The target is 4a-hydroxytetrahydrobiopterin dehydratase from Ottowia, and the sequence here may be one domain of it.

Target: MSTLPGWRTTTLNAAPAIEKHWRLPGFRQAMALAQAVADLAEQLNHHPDLLVSYGHCTVRWTTHDAGGVTALDLDAARHTDALAERLGATAHTA

The binder is a nanobody, numbered sequentially along its chain rather than by an antibody scheme.

Starting design: EVQLVESGGGLVQAGGSLRLSCAASGSISNVLSIGWYRQAPGKQRVVVASISSGGSTYYSNSVKGRFTISRDNAKNTVYLQMNSLKPEDTAVYYCWLLYRDLEEYWGQGTQVTVSS

A model of the two together, with the target as the first chain:
């Protein structure tokens, strides 16, 4: 059973990816989530795209060598959800 | 719920070939990704070969040129042809399927053992 609520497929820049948007109270809180995801990325040696704007953080996972989404990206997405929950972020459909 | 059943594993001498099959109980025509992963004893499960949406294939460097992934959508089956097998290819091989709604399914695995 899938546990990736709010993650959606996208095809930005030629390859399939999965992405999710979070809402936070302001820019500092959005940056804190992005920093937590960056730390996760270093631990996994697998890095996402991050977009931070006022009150929003977007995270996109894909595996470029594979030309798309792999099981590694799903695992990364699950860890991202756990980080966002601990930081009080709310999933937001952009 | 989709079930994935692997077959075709076994014991083979180095240099030999095996063909793995994975039968899915649901359609594989509209998947985000489908493929094969393997786990050697004491190691992490890693990608071997996959087919992404749009038909692009991927092979890990360790199997490139020796393994070929293919699928038959009418039979809801994905295959892995493994040629020039090496002892390093010894692992449990898992079929993996990801639908576009991000529902993920794994097979139970099939053992491949390559002897010297």
């Amino acid at each position: 059973m899938s546990t990736l609520p709010g993650w959606r497929t996208t095809t930005l820049n030629a390859a399939p990816a999965i992405e999710k948007h979070w809402r936070l109270p302001g820019f500092r809180q959005a940056m804190a989530l992005a920093q937590a995801v960056a730390d996760l990325a270093e631990q996994l040696n697998h890095h996402p795209d991050l977009l931070v704007s006022y009150g929003h953080c977007t995270v996109r996972w894909t595996t470029h060598d594979a030309g798309g989404v792999t099981a590694l990206d799903l695992d990364a997405a699950r860890h991202t959800d756990a980080l966002a929950e601990r930081l009080g972020a709310t999933a937001h459909t952009a | 719920e989709v079930q994935l059943v692997e077959s075709g594993g076994g014991l083979v001498q180095a240099g030999g070939s095996l063909r793995l099959s994975c039968a899915a109980s649901g359609s594989i025509s509209n998947v985000l990704s489908i493929g094969w992963y393997r786990q050697a004893p004491g190691k992490q499960r890693v990608v071997v070969a996959s087919i992404s949406s749009g038909g692009s294939t991927y092979y890990s460097n360790s199997v490139k040129g020796r393994f070929t992934i293919s699928r038959d959508n009418a039979k809801n089956t994905v295959y892995l042809q493994m040629n020039s097998l090496k002892p390093e290819d010894t692992a449990v091989y898992y079929c993996w399927l990801l639908y576009r709604d991000l529902e993920e399914y794994w097979g139970q695995g099939t053992q491949v053992t390559v002897s010297s």

The site on the target takes in the N-terminal stretch through Thr9, the strand residues Pro16 and Ile18, and a run of loop and helix from Thr63 to Asp75. Every structure and binding outcome here is a computed prediction, and none comes from an assay. Each mutant is built on the current lead and compared with it, beginning with the starting design.

## Position 33

Problem: What does Ser33→Gly, in the binder's CDR1, do?

Solution: The mutant is predicted to bind more weakly. Ser33 only grazes the target's Val69, yet with glycine no reliable pose emerges. So small a contact hardly explains the loss; glycine may leave the loop too flexible.

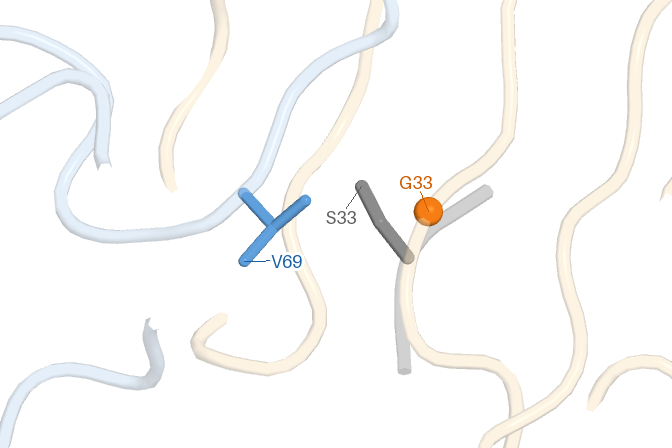
Ser33→Gly beside the target's Val69, with the old side chain gray, the new one orange and target residues blue. The close-ups each come from a single predicted structure, whose polar contacts are dashed; the description keeps to bonds found in a majority of the models.

## Positions 56 and 104

Problem: What follows from pairing Ser56→Gly in CDR2 with Glu104→Gln in CDR3?

Solution: Predicted binding is stronger, and this mutant becomes the current lead. Ser56 has no lasting contact, whereas Gly56 makes a backbone-to-backbone hydrogen bond with the target's Ala66. Gln104 still rests against the target's Leu74 but gives up the salt bridge to Arg78.

The pose shifts too. The hydrogen bond to the backbone of the target's Ala71 passes from the binder's Tyr37 to Ser50, Val47 meets Ala71, Leu32 reaches Pro16, and Tyr58 leaves Asp65 and Ala66. Glycine may let CDR2 approach more closely, but neither change can be credited alone.

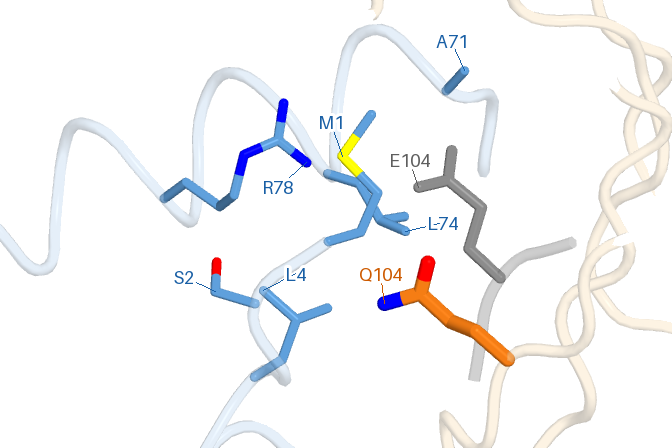
Glu104→Gln, with target residues including Ala71, Leu74 and Arg78.

## Position 32

Problem: How does the lead respond to Leu32→Thr in CDR1?

Solution: Predicted binding is far weaker. Leu32 lies against the target's Thr9, Pro16 and Val69, and threonine yields no dependable pose. A shorter, more polar side chain probably cannot span this largely nonpolar patch.

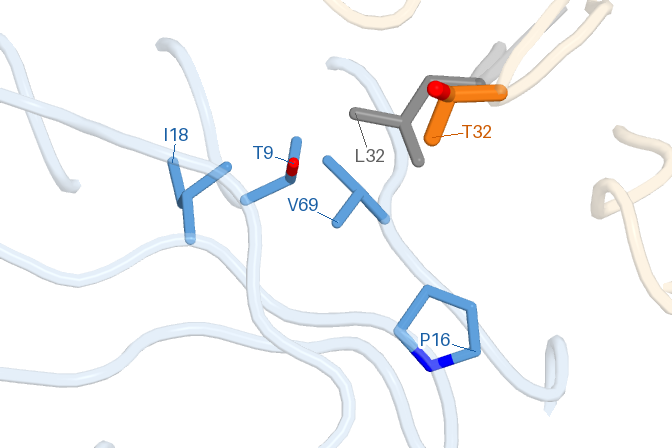
Leu32→Thr among the target's Thr9, Pro16, Ile18 and Val69.

## Positions 32 and 56

Problem: What about Leu32→Ile in CDR1 together with Gly56→Leu in CDR2?

Solution: This pair is predicted to bind more weakly. Ile32 only brushes the target's Thr9 and Pro16 and loses Val69, while Leu56 loses the backbone bond to Ala66. The pose shifts, breaking the hydrogen bonds of the binder's Ser50 and Ser52 and restoring the starting contacts of Tyr37 and Tyr58. Either change could be responsible.

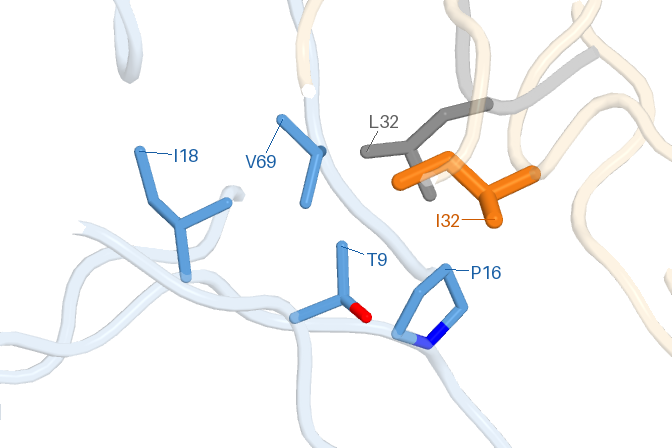
Leu32→Ile with the target's Thr9, Pro16, Ile18 and Val69.

## Position 52

Problem: What happens with Ser52→Arg in CDR2?

Solution: Predicted binding is about the same, and the lead stays. Ser52 hydrogen-bonds to the backbone of the target's Ala66 and nestles against Ala66 and Gly68; arginine keeps only the bond. In a shifted pose, the binder's Leu32 loses Pro16 and Val69, while Tyr37 and Tyr58 regain their starting contacts. The gains and losses may cancel.

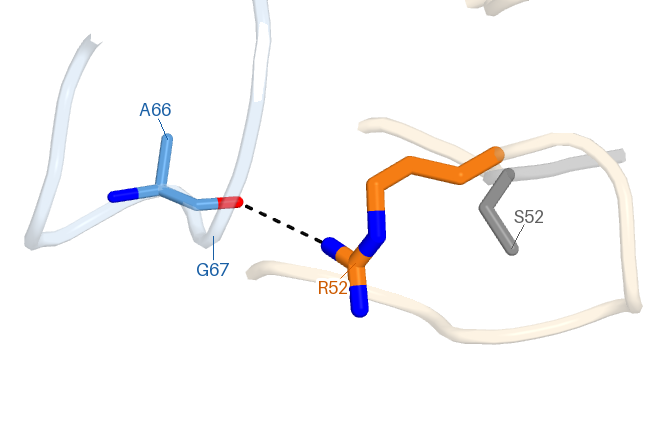
Ser52→Arg near the target's Ala66 and Gly67, with the old binder laid onto the new pose.

## Position 56

Problem: What does one added methyl group, Gly56→Ala in CDR2, do?

Solution: It weakens predicted binding. The backbone bond to the target's Ala66 disappears, and as the pose shifts, the binder's Val47 and Ser50 lose Ala71. Serine, leucine and alanine at 56 all lack the Ala66 bond, which suggests that it needs glycine's small size or backbone freedom.

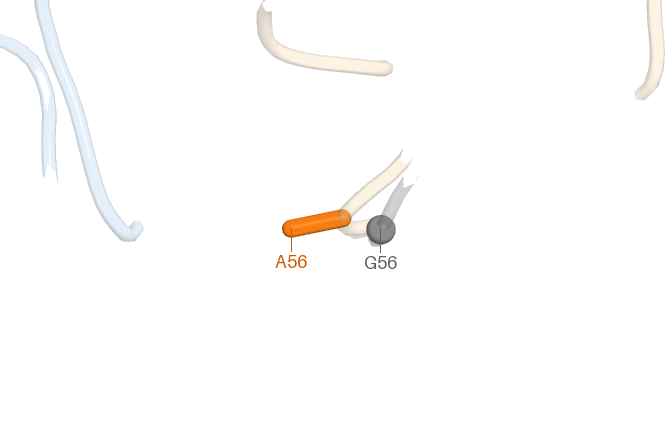
Gly56→Ala, with the old binder laid onto the new pose and no target residue near enough to draw.

## Position 102

Problem: How does Leu102→Asp in CDR3 fare?

Solution: The mutant is predicted to bind far more weakly. Leu102 sits against the target's Trp7, Arg8 and Ile18, and aspartate leaves no credible pose. Despite the nearby arginine, this patch seems to want hydrocarbon, and burying a carboxylate there would be costly.

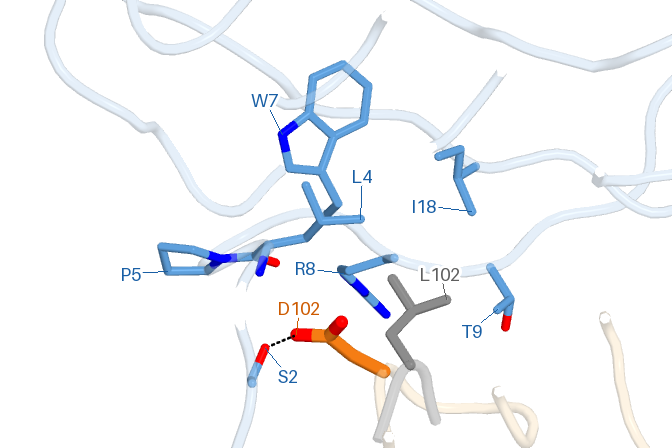
Leu102→Asp with target residues including Leu4, Trp7, Arg8 and Ile18.

## Position 58

Problem: What comes of removing a hydroxyl with Tyr58→Phe in CDR2?

Solution: Predicted binding is weaker. Both rings lie on the target's Thr70 and Leu72, and the only contact lost is elsewhere, between the binder's Leu102 and the target's Arg8. The contacts offer no clear explanation.

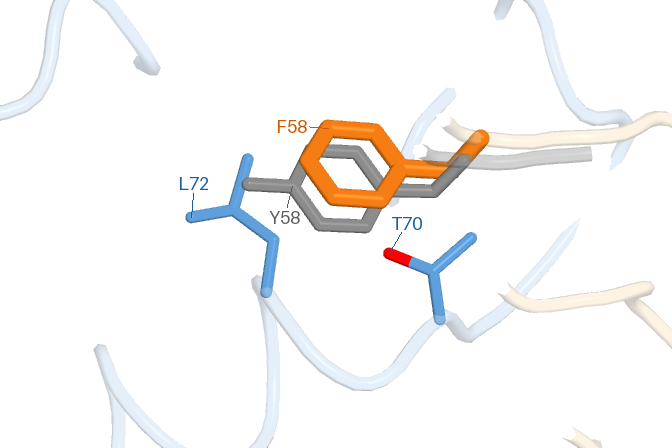
Tyr58→Phe beside the target's Thr70 and Leu72.

## Positions 53 and 58

Problem: What if Ser53→Arg and Tyr58→Leu are combined in CDR2?

Solution: Predicted binding falls sharply. In the lead, Ser53 skims the target's Pro16 and Tyr58 covers Thr70 and Leu72; the mutant has no trustworthy pose. Arginine may crowd Pro16, or leucine may fit poorly, and the pair cannot tell us which.

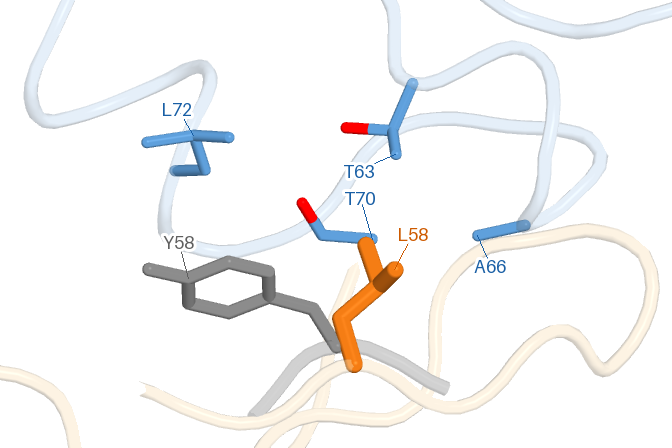
Tyr58→Leu, laid onto the lead's pose, with the target's Thr63, Ala66, Thr70 and Leu72.

## Position 53

Problem: What is the effect of Ser53→Pro in CDR2?

Solution: The mutant is predicted to bind more weakly. Proline packs against the target's Pro16, which serine hardly reaches, and the binder's Tyr37 regains its bond to Ala71. However, Ser50 and Gly56 lose their hydrogen bonds to the target's backbone, and Ser52 leaves Gly68. The rigid ring probably reshapes CDR2 at a cost greater than the gain.

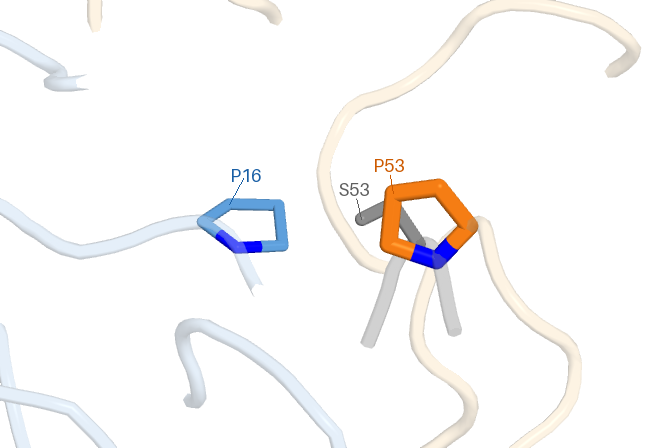
Ser53→Pro next to the target's Pro16.

## Positions 50 and 58

Problem: How do Ser50→Arg and Tyr58→Lys, both in CDR2, act together?

Solution: Predicted binding is much weaker. The lead bonds Ser50 to the backbone of the target's Ala71 and rests Tyr58 on Thr70 and Leu72, but the mutant finds no convincing pose. Long, charged side chains may not suit this close, uncharged contact, though their separate effects are unknown.

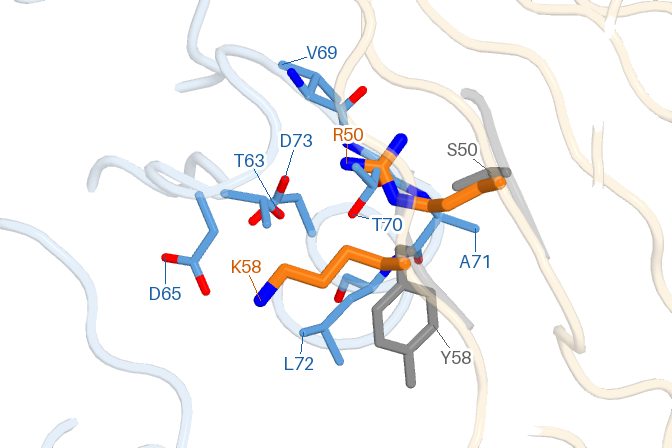
Ser50→Arg and Tyr58→Lys, laid onto the lead's pose, with target residues including Thr70, Ala71 and Leu72.

## Position 58 again

Problem: What does Tyr58→Ile in CDR2 bring?

Solution: This mutant is predicted to bind more tightly and becomes the current lead, keeping Gly56 and Gln104. Isoleucine holds the same target residues, Thr70 and Leu72. Meanwhile the binder's Ser33 gains packing against Thr70, and Ser50 against Thr70 and Ala71. A compact branched side chain may let these neighbors settle closer than either aromatic ring allows.

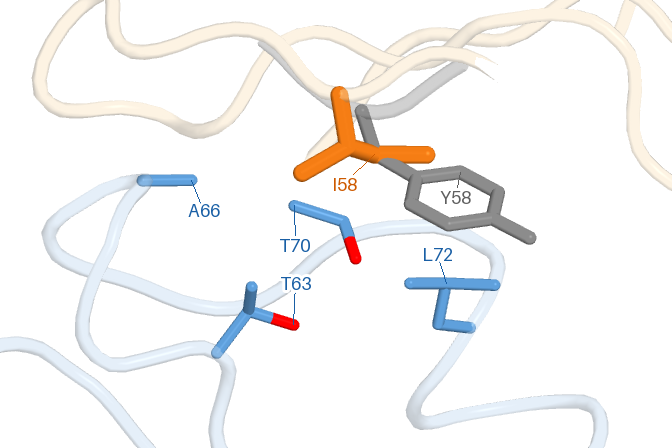
Tyr58→Ile with the target's Thr63, Ala66, Thr70 and Leu72.

## Positions 32 and 96

Problem: Where do Leu32→Val in CDR1 and Trp96→Phe in CDR3 take the design?

Solution: Predicted binding drops a long way. Val32 keeps the target's Val69 but loses Thr9 and Pro16, and Phe96 keeps Leu74 but loses Ala71. New contacts from the binder's Ser33 to Val69 and Gln104 to Ser2 do not compensate. Both smaller side chains probably leave gaps, and the blame cannot be divided.

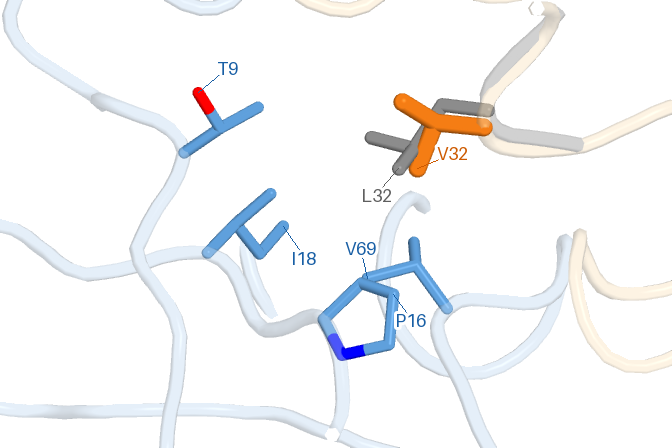
Leu32→Val among the target's Thr9, Pro16, Ile18 and Val69.

## Position 52 again

Problem: What results from Ser52→Thr in CDR2?

Solution: The mutant is predicted to bind much more weakly. Threonine loses serine's hydrogen bond to the target's Ala66 and only grazes Ala66 and Gly67. The binder's Ser33 and Ser50 lose Thr70 and Val47 loses Ala71, although Ile58, Trp96 and Leu98 gain contacts. Arginine was tolerated in an earlier lead, so size alone is an unlikely cause; branching next to the backbone may spoil the bond's geometry.

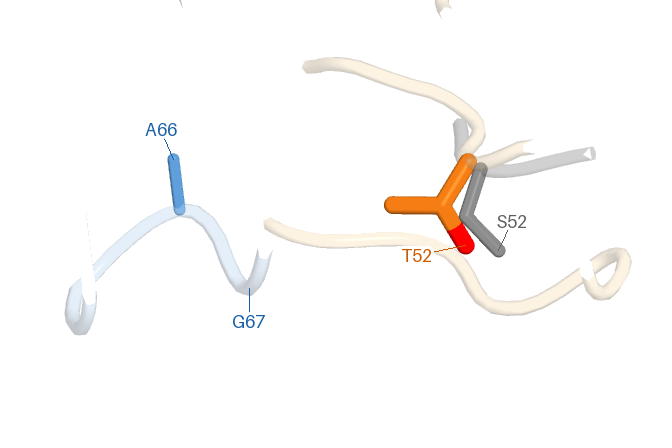
Ser52→Thr near the target's Ala66 and Gly67, with the old binder laid onto the new pose.

## Positions 50 and 52

Problem: What happens when Ser50→Thr joins Ser52→His in CDR2?

Solution: Predicted binding is far weaker. His52 keeps the bond to the target's Ala66 and lies along Ala66, Gly67 and Gly68. Thr50, however, abandons Thr70 and Ala71 and bonds to the Ala66 backbone instead. The pose shifts, and the binder's Leu32 and Ser33 lose Val69. Together the changes seem to pull the binder out of register, so keeping a bond to Ala66 is not enough.

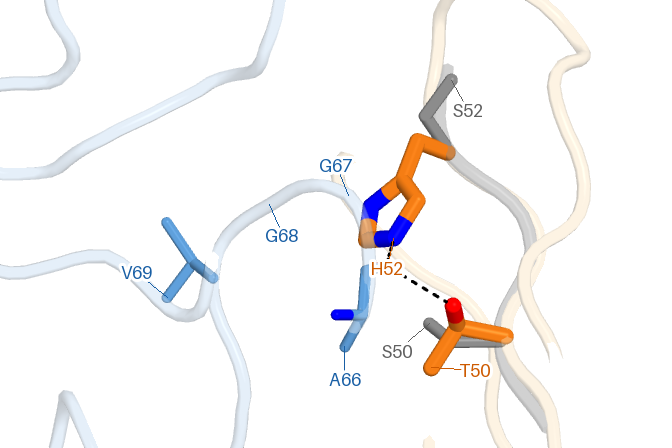
Ser50→Thr and Ser52→His by the target's Ala66 to Val69, with the old binder laid onto the new pose.

## Position 98

Problem: How does Leu98→Val in CDR3 compare?

Solution: Predicted binding is stronger, and Val98 joins Gly56, Ile58 and Gln104 in the current lead. Both side chains touch the target's Leu74, so the contacts do not explain the gain. Valine may fit with less strain or steady the binder's local backbone.

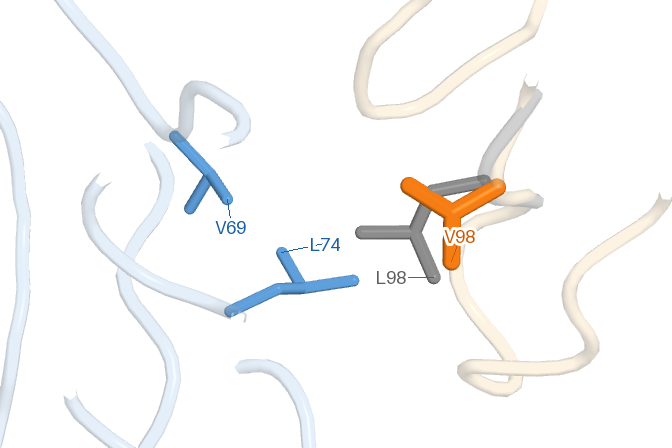
Leu98→Val beside the target's Val69 and Leu74.

## Position 32 again

Problem: What does an aromatic ring do in CDR1, with Leu32→Phe?

Solution: The mutant is predicted to bind more weakly. In this lead, Leu32 touches the target's Pro16 and Val69. Phenylalanine keeps both and adds Thr9, which the binder's Leu102 now reaches too. More contacts need not mean a better fit, and the ring may be too bulky or rigid here.

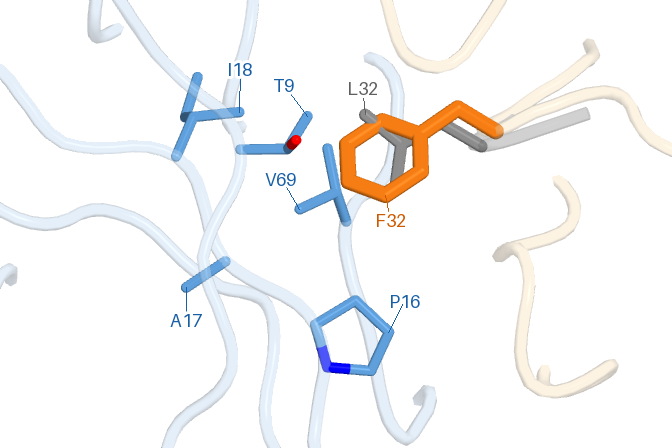
Leu32→Phe with target residues including Thr9, Pro16 and Val69.

## Position 98 again

Problem: What is the outcome of Val98→Gln in CDR3?

Solution: Predicted binding is much weaker. Glutamine still touches the target's Leu74, as valine and leucine do. The likely difference is chemical, since an amide pressed against hydrocarbon gives up water without gaining a hydrogen-bond partner.

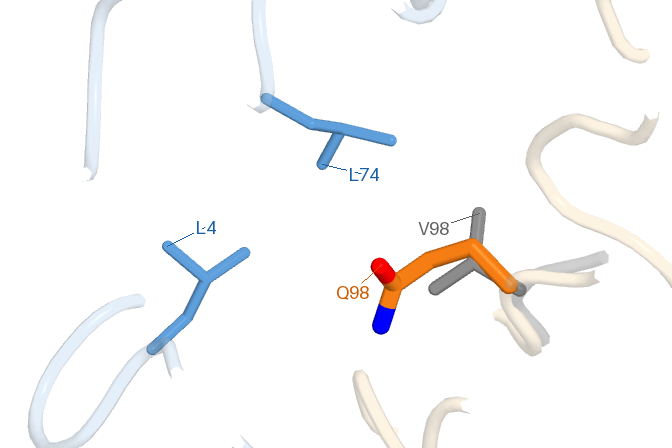
Val98→Gln with the target's Leu4 and Leu74.

## Positions 52 and 96

Problem: What do Ser52→Leu in CDR2 and Trp96→Phe in CDR3 do together?

Solution: The pair is predicted to bind far more weakly. In the lead, Ser52 bonds to the target's Ala66 and Trp96 covers Ala71 and Leu74; the mutant has no reliable pose. Leucine's side chain cannot hydrogen-bond, and phenylalanine offers less surface. Trp96→Phe is never tested alone, so its share remains uncertain.

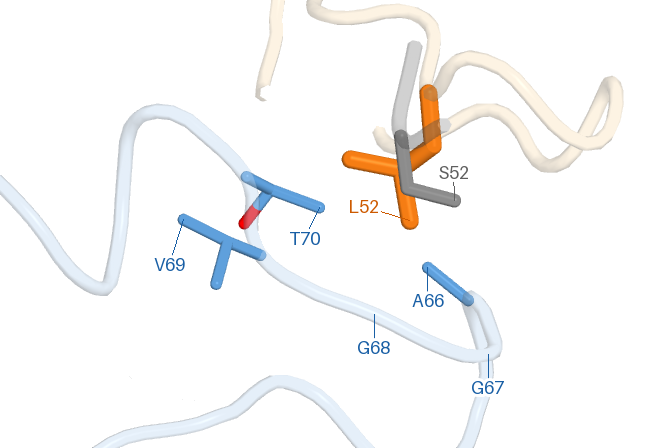
Ser52→Leu, laid onto the lead's pose, along the target's Ala66 to Thr70.

## What the target wants

The best design overall carries Ser56→Gly, Tyr58→Ile, Leu98→Val and Glu104→Gln. It is predicted to bind far more tightly than the starting design, and its interface is modelled with confidence.

Final design: EVQLVESGGGLVQAGGSLRLSCAASGSISNVLSIGWYRQAPGKQRVVVASISSGGGTIYSNSVKGRFTISRDNAKNTVYLQMNSLKPEDTAVYYCWLVYRDLEQYWGQGTQVTVSS

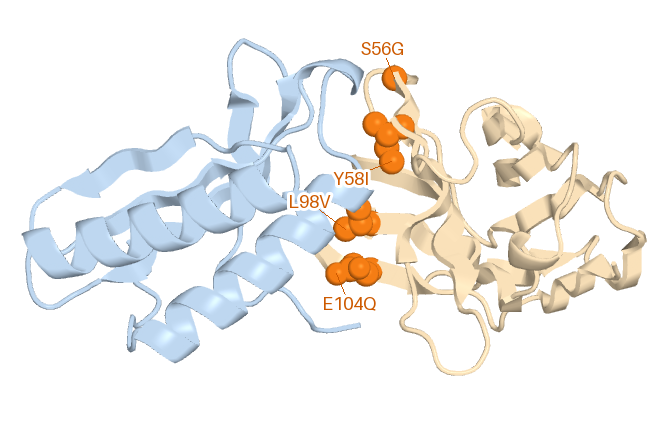
The final complex, with the target pale blue, the binder pale orange and the side chains that differ from the start as orange spheres.

The predictions favor a CDR2 that lies close along the target's backbone. The binder's Ser50 hydrogen-bonds to the target's Ala71, while Ser52 and Gly56 bond to Ala66. Glycine is preferred at 56, and serine is the safest choice at 33, 50, 52 and 53, although arginine at 52 comes out about even.

Around these bonds, the predictions favor nonpolar side chains of well-matched shape. The binder's Leu32 suits the target's Pro16 and Val69, Ile58 suits Thr70 and Leu72, Val98 suits Leu74, and Leu102 suits Trp7, Arg8 and Ile18. Trp96 spans Ala71 and Leu74 and seems worth keeping. The framework contributes too, with Tyr37 bonding to the target's Asp75 and Val47 resting on Ala71, while the salt bridge from position 104 appears dispensable.

The predictions argue against threonine or phenylalanine at 32, glycine at 33, threonine at 52, proline at 53, a side chain at 56, phenylalanine at 58, and polar or charged groups at 98 and 102. They also discourage adding a contact at the expense of CDR2's hydrogen bonds to the target's backbone.